# Editing a minibinder against a DUF4367 domain-containing protein

The target is a DUF4367 domain-containing protein.

Target sequence: MISQKFPEVEGDNLERRHFKLPYDLEGDLNLVIIPFKRIQQSLVDEWTYALHPIYAQYDFLYLYEIPTLSSGYRFVSFMIDGGMRAGIPDRETRNHTITLYINKTKFKKALNINTEDTIYIMLLDKTGEIIWRTEGAVTTEKVEDLTNILINYTKQMDVK

Starting binder: MFFIKMTIDEAINILEWMLGRPLSPKEIEEVEEEVKKYYEKTGSEKTVSFKLLLKLLKMLRKNF

Modelled complex:
């Protein structure tokens, strides 16, 4: 389905590595967590905590945090990214945090995002196809849905 | 580029990202008061310019 493709956008992680999304994401499948506001970090942290046993289990799966800001703030990105780095002591977490300074209206339209008042979680393949998505706080049901999709993916890898 | 204008809520979000922490309710009040003073003095829109954003950041880093 064409409307379920992740848009082509680019940004740097918090270790100064440039990413052209979705193609530069490192996994065969990639979980992306998208906040728009600093106050949403607790929601992001609850997701990453819940998902850690899952992505630690599968070598093909990576998780990225993708704070998404307006392109108008690009010339102060060193201050914004600096603040984020100061709050993230772990290098691996910084490697997988990619800040976007983009046209948010265009980005949200491409992803059918209607509000910045919550976070979005998406599972992408290497082509940027959105295999699964949800929004808001983590729940047992949402994690079970994702787990079933990942189990199914491993079965298809075995057949191939 | 240096002509960025943002709402007060957008400015608070950016300041929180730059500081790596949420603002306290007192800090939010201080930001809102400073923005109000700025626009009462200039008679202009209730938006936050880049110059005002940097002033607010400096105020918050002093830990008053």
């Amino acid at each position: 389905m064409i409307s379920q493709k992740f848009p082509e956008v680019e940004g740097d992680n918090l270790e100064r590595r440039h990413f052209k999304l979705p193609y530069d994401l490192e996994g065969d499948l990639n979980l992306v967590i998208i906040p728009f506001k600093r106050i949403q970090q607790s929601l992001v942290d609850e997701w990453t905590y819940a998902l850690h046993p899952i992505y630690a289990q599968y070598d093909f799966l990576y998780l990225y945090e993708i704070p998404t800001l307006s392109s108008g703030y690009r010339f102060v990105s060193f201050m914004i990214d600096g603040g984020m780095r100061a709050g993230i002591p772990d290098r691996e977490t910084r490697n997988h945090t990619i800040t976007l300074y983009i046209n948010k209206t265009k980005f949200k339209k491409a992803l059918n995002i209607n509000t910045e008042d919550t976070i979005y979680i998406m599972l992408l393949d290497k082509t940027g196809e959105i295999i699964w998505r949800t929004e808001g706080a983590v729940t047992t049901e949402k994690v079970e849905d994702l787990t079933n999709i990942l189990i199914n993916y491993t079965k298809q890898m075995d057949v191939k | 580029m240096f002509f960025i204008k943002m709402t007060i809520d957008e400015a608070i979000n950016i300041l929180e990202w730059m500081l790596g922490r949420p603002l306290s309710p007192k800090e939010i009040e201080e930001v809102e008061e400073e923005v109000k003073k700025y626009y009462e003095k200039t008679g202009s829109e209730k938006t936050v310019s880049f110059k005002l954003l940097l002033k607010l950041l400096k105020m918050l880093r002093k830990n008053f």

Every structure and outcome here is a prediction, and none comes from a measurement.

## W17I + F50Y

In the starting binder, W17 on helix 1 lies against target K37, R38, P67, I80 and M84, while F50 on helix 3 meets target F75 and V76. With both replaced, predicted binding is far weaker. The model cannot place this design reliably. Isoleucine may be too small to replace the indole, though the added hydroxyl at 50 could also matter.

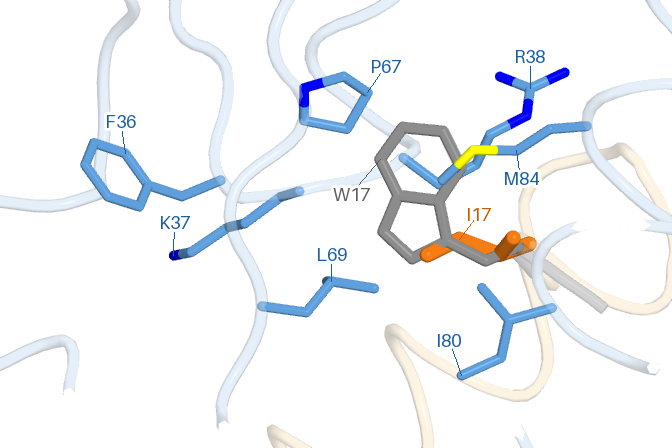
W17I near target K37, R38 and M84, with the old side chain gray, the new one orange and target residues blue. Each close-up shows one of several predicted models, with close polar atoms joined by dashes; the text goes by what most predictions agree on, which may be fewer bonds.

## N13F + M18Y

Binder N13, on helix 1, hydrogen-bonds to the backbone of target F36 and R38 and touches K37; binder M18 rests on target V76, M79 and I80. This design is far less likely to bind, by the model. No dependable pose emerges. Phenylalanine cannot make those hydrogen bonds, and tyrosine may crowd a surface that suits flexible methionine.

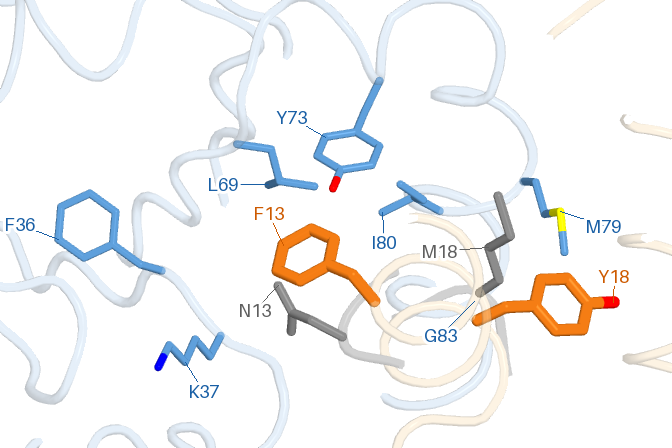
N13F + M18Y near target F36, K37, M79 and I80.

## I4L + W17L

Binder I4, in the opening loop, contacts target G72, Y73 and F75, and binder W17 bridges target R38 and M84. The result is a poorer predicted binder than the start. L4 only grazes G72, while L17 gains target L69 but loses K37 and P67. Hydrogen bonds from binder N13 to target F36 and from the binder's G20 backbone to target R38 also disappear, suggesting that the large ring helps seat its neighbours.

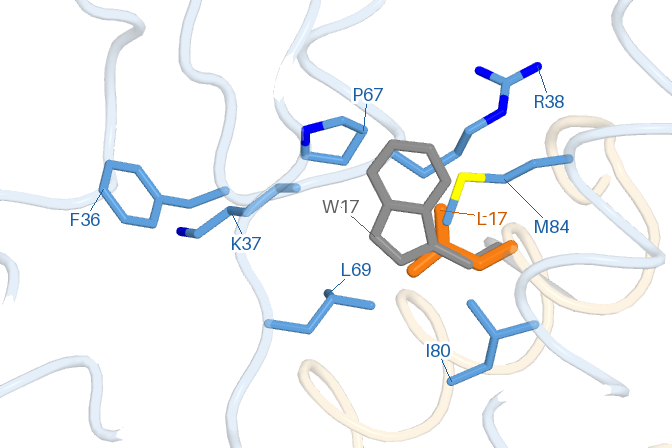
W17L among target R38, L69, I80 and M84.

## I4A + N13A

These edits trim the binder side chains that reach target Y73 and the backbone around K37. Predicted binding weakens sharply. The binder's position becomes uncertain, plausibly because it gives up packing and hydrogen bonds together.

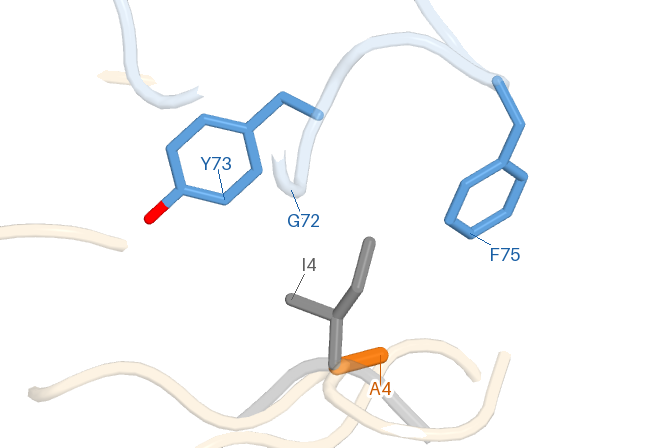
I4A, laid onto the earlier design's pose, beside target G72, Y73 and F75.

## N13D + I14Y

Binder N13 bonds to the target backbone, and its neighbour I14 sits against target Y73 and I80. The pair makes a much poorer predicted binder, with no trustworthy placement. Aspartate lacks asparagine's hydrogen-bond donor, and tyrosine may be too bulky at 14; either could be responsible.

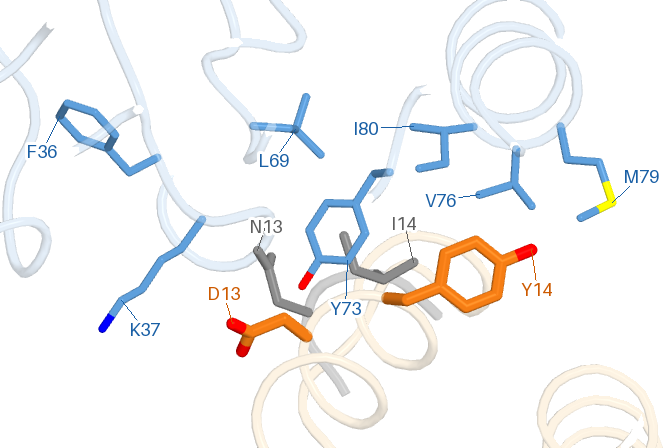
N13D + I14Y near target F36, K37, Y73 and I80.

## W17M + M18Y

Binder W17 and M18 both lean on target I80 and cover the hydrophobic surface around it. By the model, this design is much less likely to bind, so the start remains the running best. The complex is too uncertain to read. Both designs carrying M18Y fare badly, which casts suspicion on it, but neither isolates it.

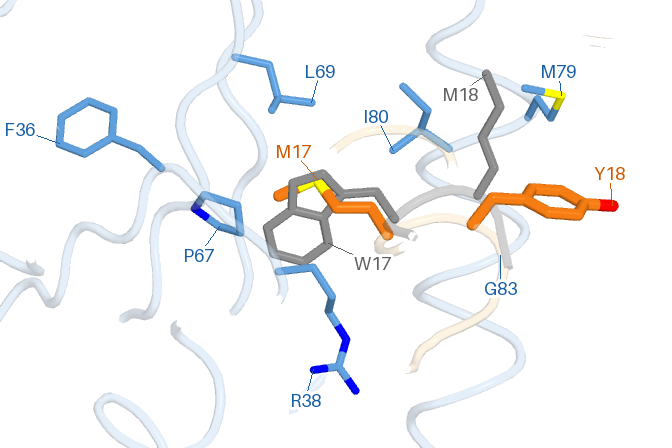
W17M + M18Y near target R38, P67, M79 and I80.

## P22L + Y39I

Binder P22, in the loop after helix 1, just brushes target R38; binder Y39, on helix 2, has no lasting target contact. Predicted binding is stronger, and both edits carry forward in the new running best. L22 lies against target R38 and I39, while binder I39 stays out of the interface. The added nonpolar packing is the likeliest reason, although an effect of Y39I on the fold cannot be excluded.

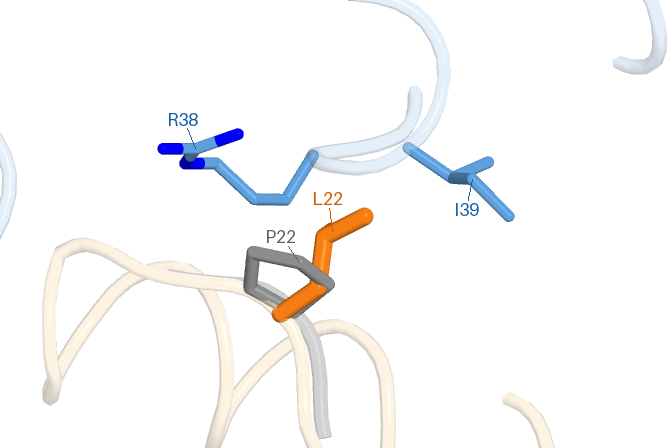
P22L beside target R38 and I39.

## K55Q + R61K

Neither K55 nor R61, on the binder's helix 3, holds a contact with the target. Predicted binding is essentially unchanged, and the edits are dropped. The new side chains find no partners either, and binder I4 slips off target G72 at no evident cost.

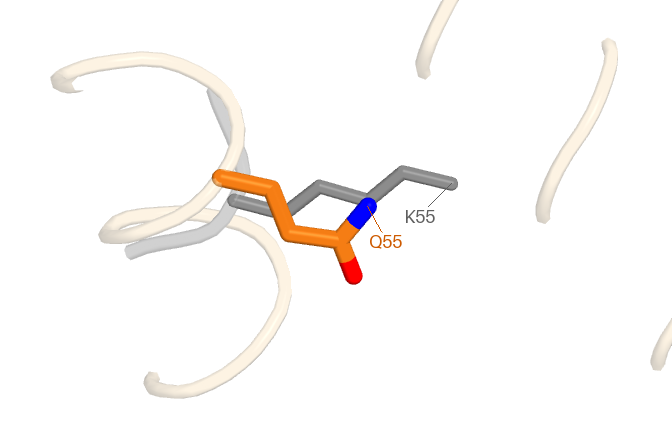
K55Q, with no target residue close enough to draw.

## N13Q + F50E

In the running best, N13 keeps its bonds to the target backbone and F50 touches target V76. This design is a far poorer predicted binder. Q13 still meets target K37 but loses both hydrogen bonds; E50 shifts to target F75, and binder W17 picks up target L69. Glutamine's extra methylene probably misplaces the amide, and a charge beside hydrophobic residues may add to the penalty.

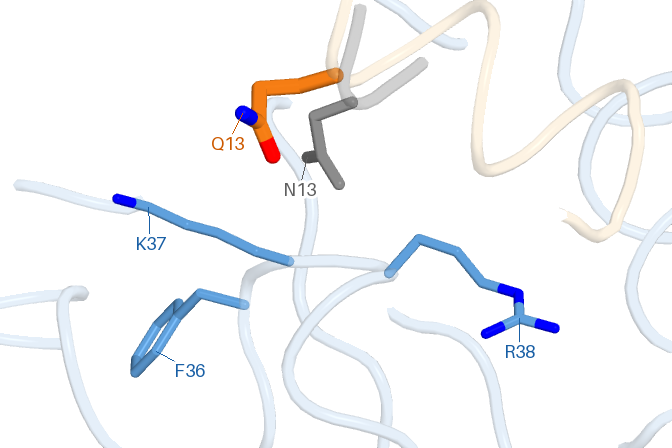
N13Q beside target F36, K37 and R38.

## I14L + W17L

Binder I14 contacts target Y73 and I80, next to the broad patch under binder W17. Binding is less likely than for the running best, by the model. L14 adds target V76, but L17 trades target K37, P67 and M84 for L69. Binder I4 and M6 lose target G72 and Y73 respectively, and binder N13 again loses its bond to target F36. The recurrence hints that leucine is too small at 17.

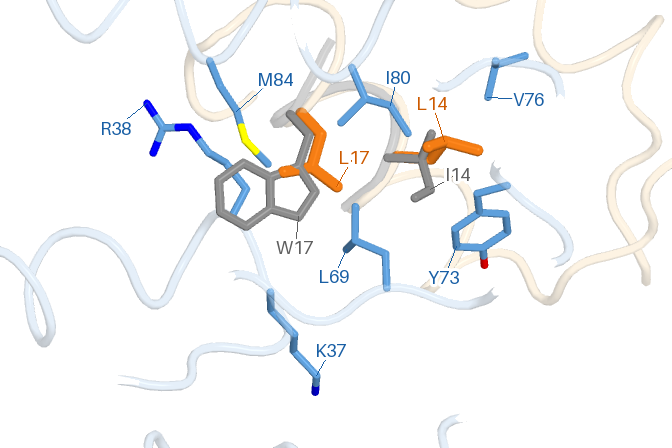
I14L + W17L among target R38, L69, Y73 and I80.

## I14L + F50I

Here the edits replace binder I14, on target Y73 and I80, and binder F50, on target V76. The design is about as likely to bind as the running best, by the model, and is not kept. L14 retains only Y73, and I50 moves to target F75. Both remain hydrophobic, which may explain the tolerance, and the result points further toward W17L as the previous design's liability.

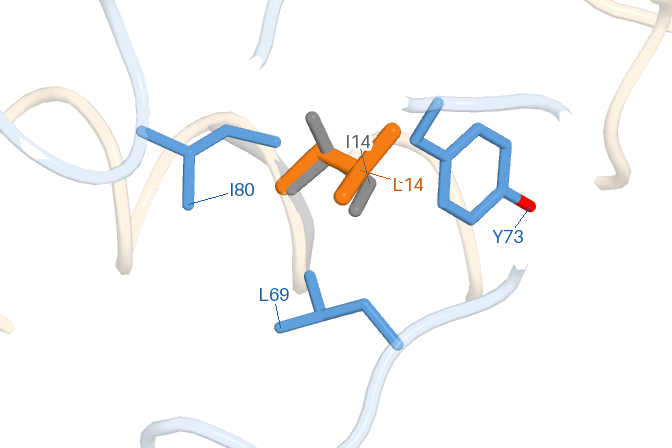
I14L near target L69, Y73 and I80.

## M1S + F50I

The binder's terminal M1 rests on target F75, and binder F50 on the adjacent V76. Together the edits give a better predicted binder, which becomes the running best. S1 makes no persistent contact, and I50 keeps V76. The contacts do not explain the gain, and neither edit can take the credit alone.

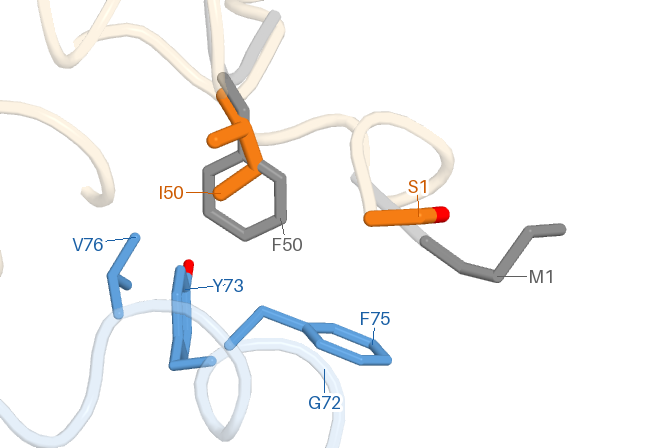
M1S + F50I near target Y73, F75 and V76.

## I4V + E30D

Binder I4 now touches target G72 and Y73, whereas E30, on binder helix 2, has no stable target partner. Predicted binding holds level, and the running best stands. V4 keeps only G72 and D30 remains uninvolved, so this contact with Y73 seems dispensable.

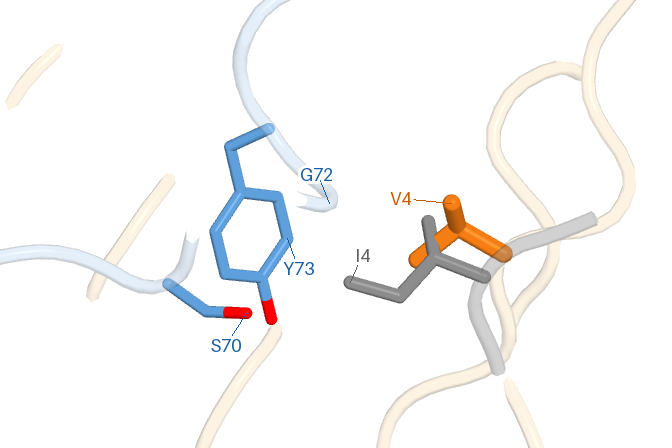
I4V beside target S70, G72 and Y73.

## I4V + W17Y

This design shortens binder I4, on target G72 and Y73, and swaps the indole that covers target K37, R38, P67, I80 and M84. It is a comparable predicted binder and is not adopted. V4 keeps both contacts. Y17 exchanges target P67 for L69 and hydrogen-bonds to the K37 backbone, so another large aromatic ring can apparently do tryptophan's job.

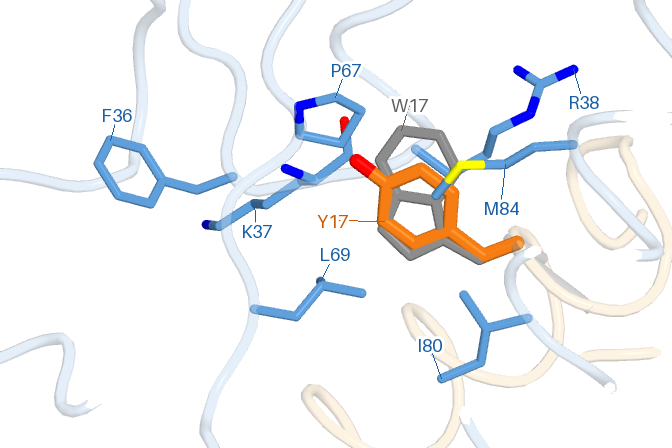
W17Y among target K37, R38, L69 and M84.

## W17Y + K41A

Binder W17 spans the patch around target R38 and I80, while K41, on binder helix 2, makes no regular target contact. There is little change in predicted binding, and neither edit is retained. Y17 repeats its packing and its bond to target K37, and A41 gains nothing, consistent with an even trade of rings.

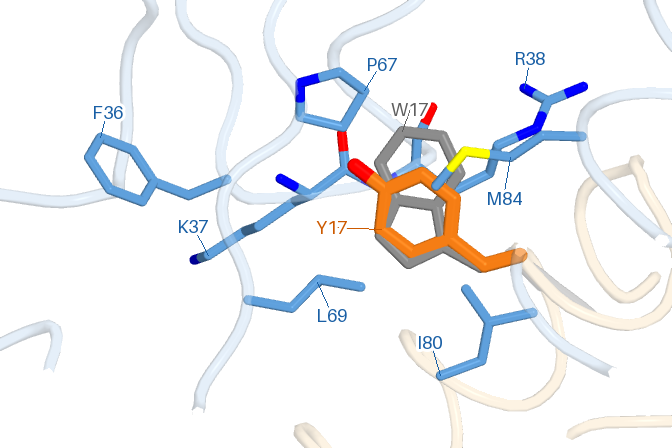
W17Y beside target K37, P67 and I80.

## W17Y + E30D

The same swap at binder W17, over target R38 and I80, now accompanies a shortening of binder E30, outside the interface. By the model, binding is about equally likely, leaving the running best in place. D30 stays clear of the target, and Y17 bonds to the backbone of both target K37 and R38. These bonds may simply repay the cost of stripping water from the hydroxyl.

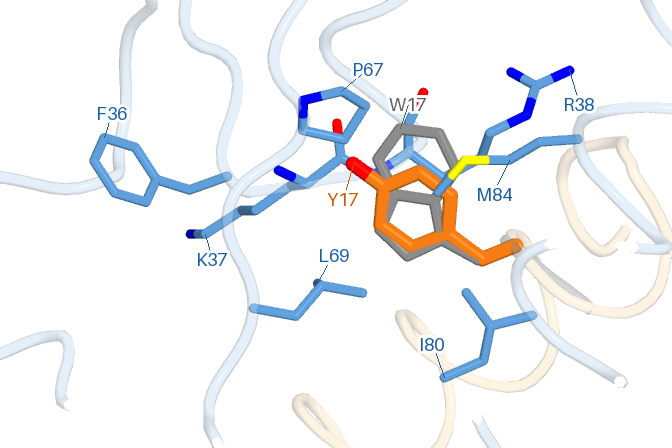
W17Y near target K37, R38 and L69.

## The overall best: M1S + P22L + Y39I + F50I

This design is a far better predicted binder than the start, and its interface is modelled with confidence.

Final binder: SFFIKMTIDEAINILEWMLGRLLSPKEIEEVEEEVKKYIEKTGSEKTVSIKLLLKLLKMLRKNF

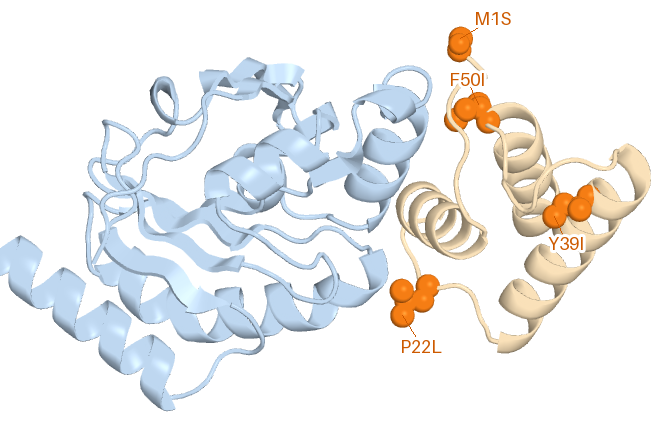
The final complex, with the target pale blue, the binder pale orange, and M1S, P22L, Y39I and F50I as orange spheres.

## What this target wants

The predictions favor an interface carried by binder helix 1. Asparagine at 13 appears to have the length and donor group to reach the backbone of target F36 and R38. Position 17 suits a large aromatic, tryptophan or tyrosine, spanning target K37, R38, I80 and M84. Binder I14 and M18 supply moderate hydrophobic bulk against target Y73, V76, M79 and I80.

Around that core, the favored binder has leucine at 22 against target R38 and I39, isoleucine or valine at 4 by target G72, and a nonpolar residue at 50 by target V76. Edits at binder positions 30, 41, 55 and 61 appear to matter little.

The predictions disfavor designs that replace binder N13, put a nonaromatic residue at 17, place tyrosine at 14 or 18, or bring a polar group to 50. Because every edit comes paired with another, these single-position preferences remain inferences.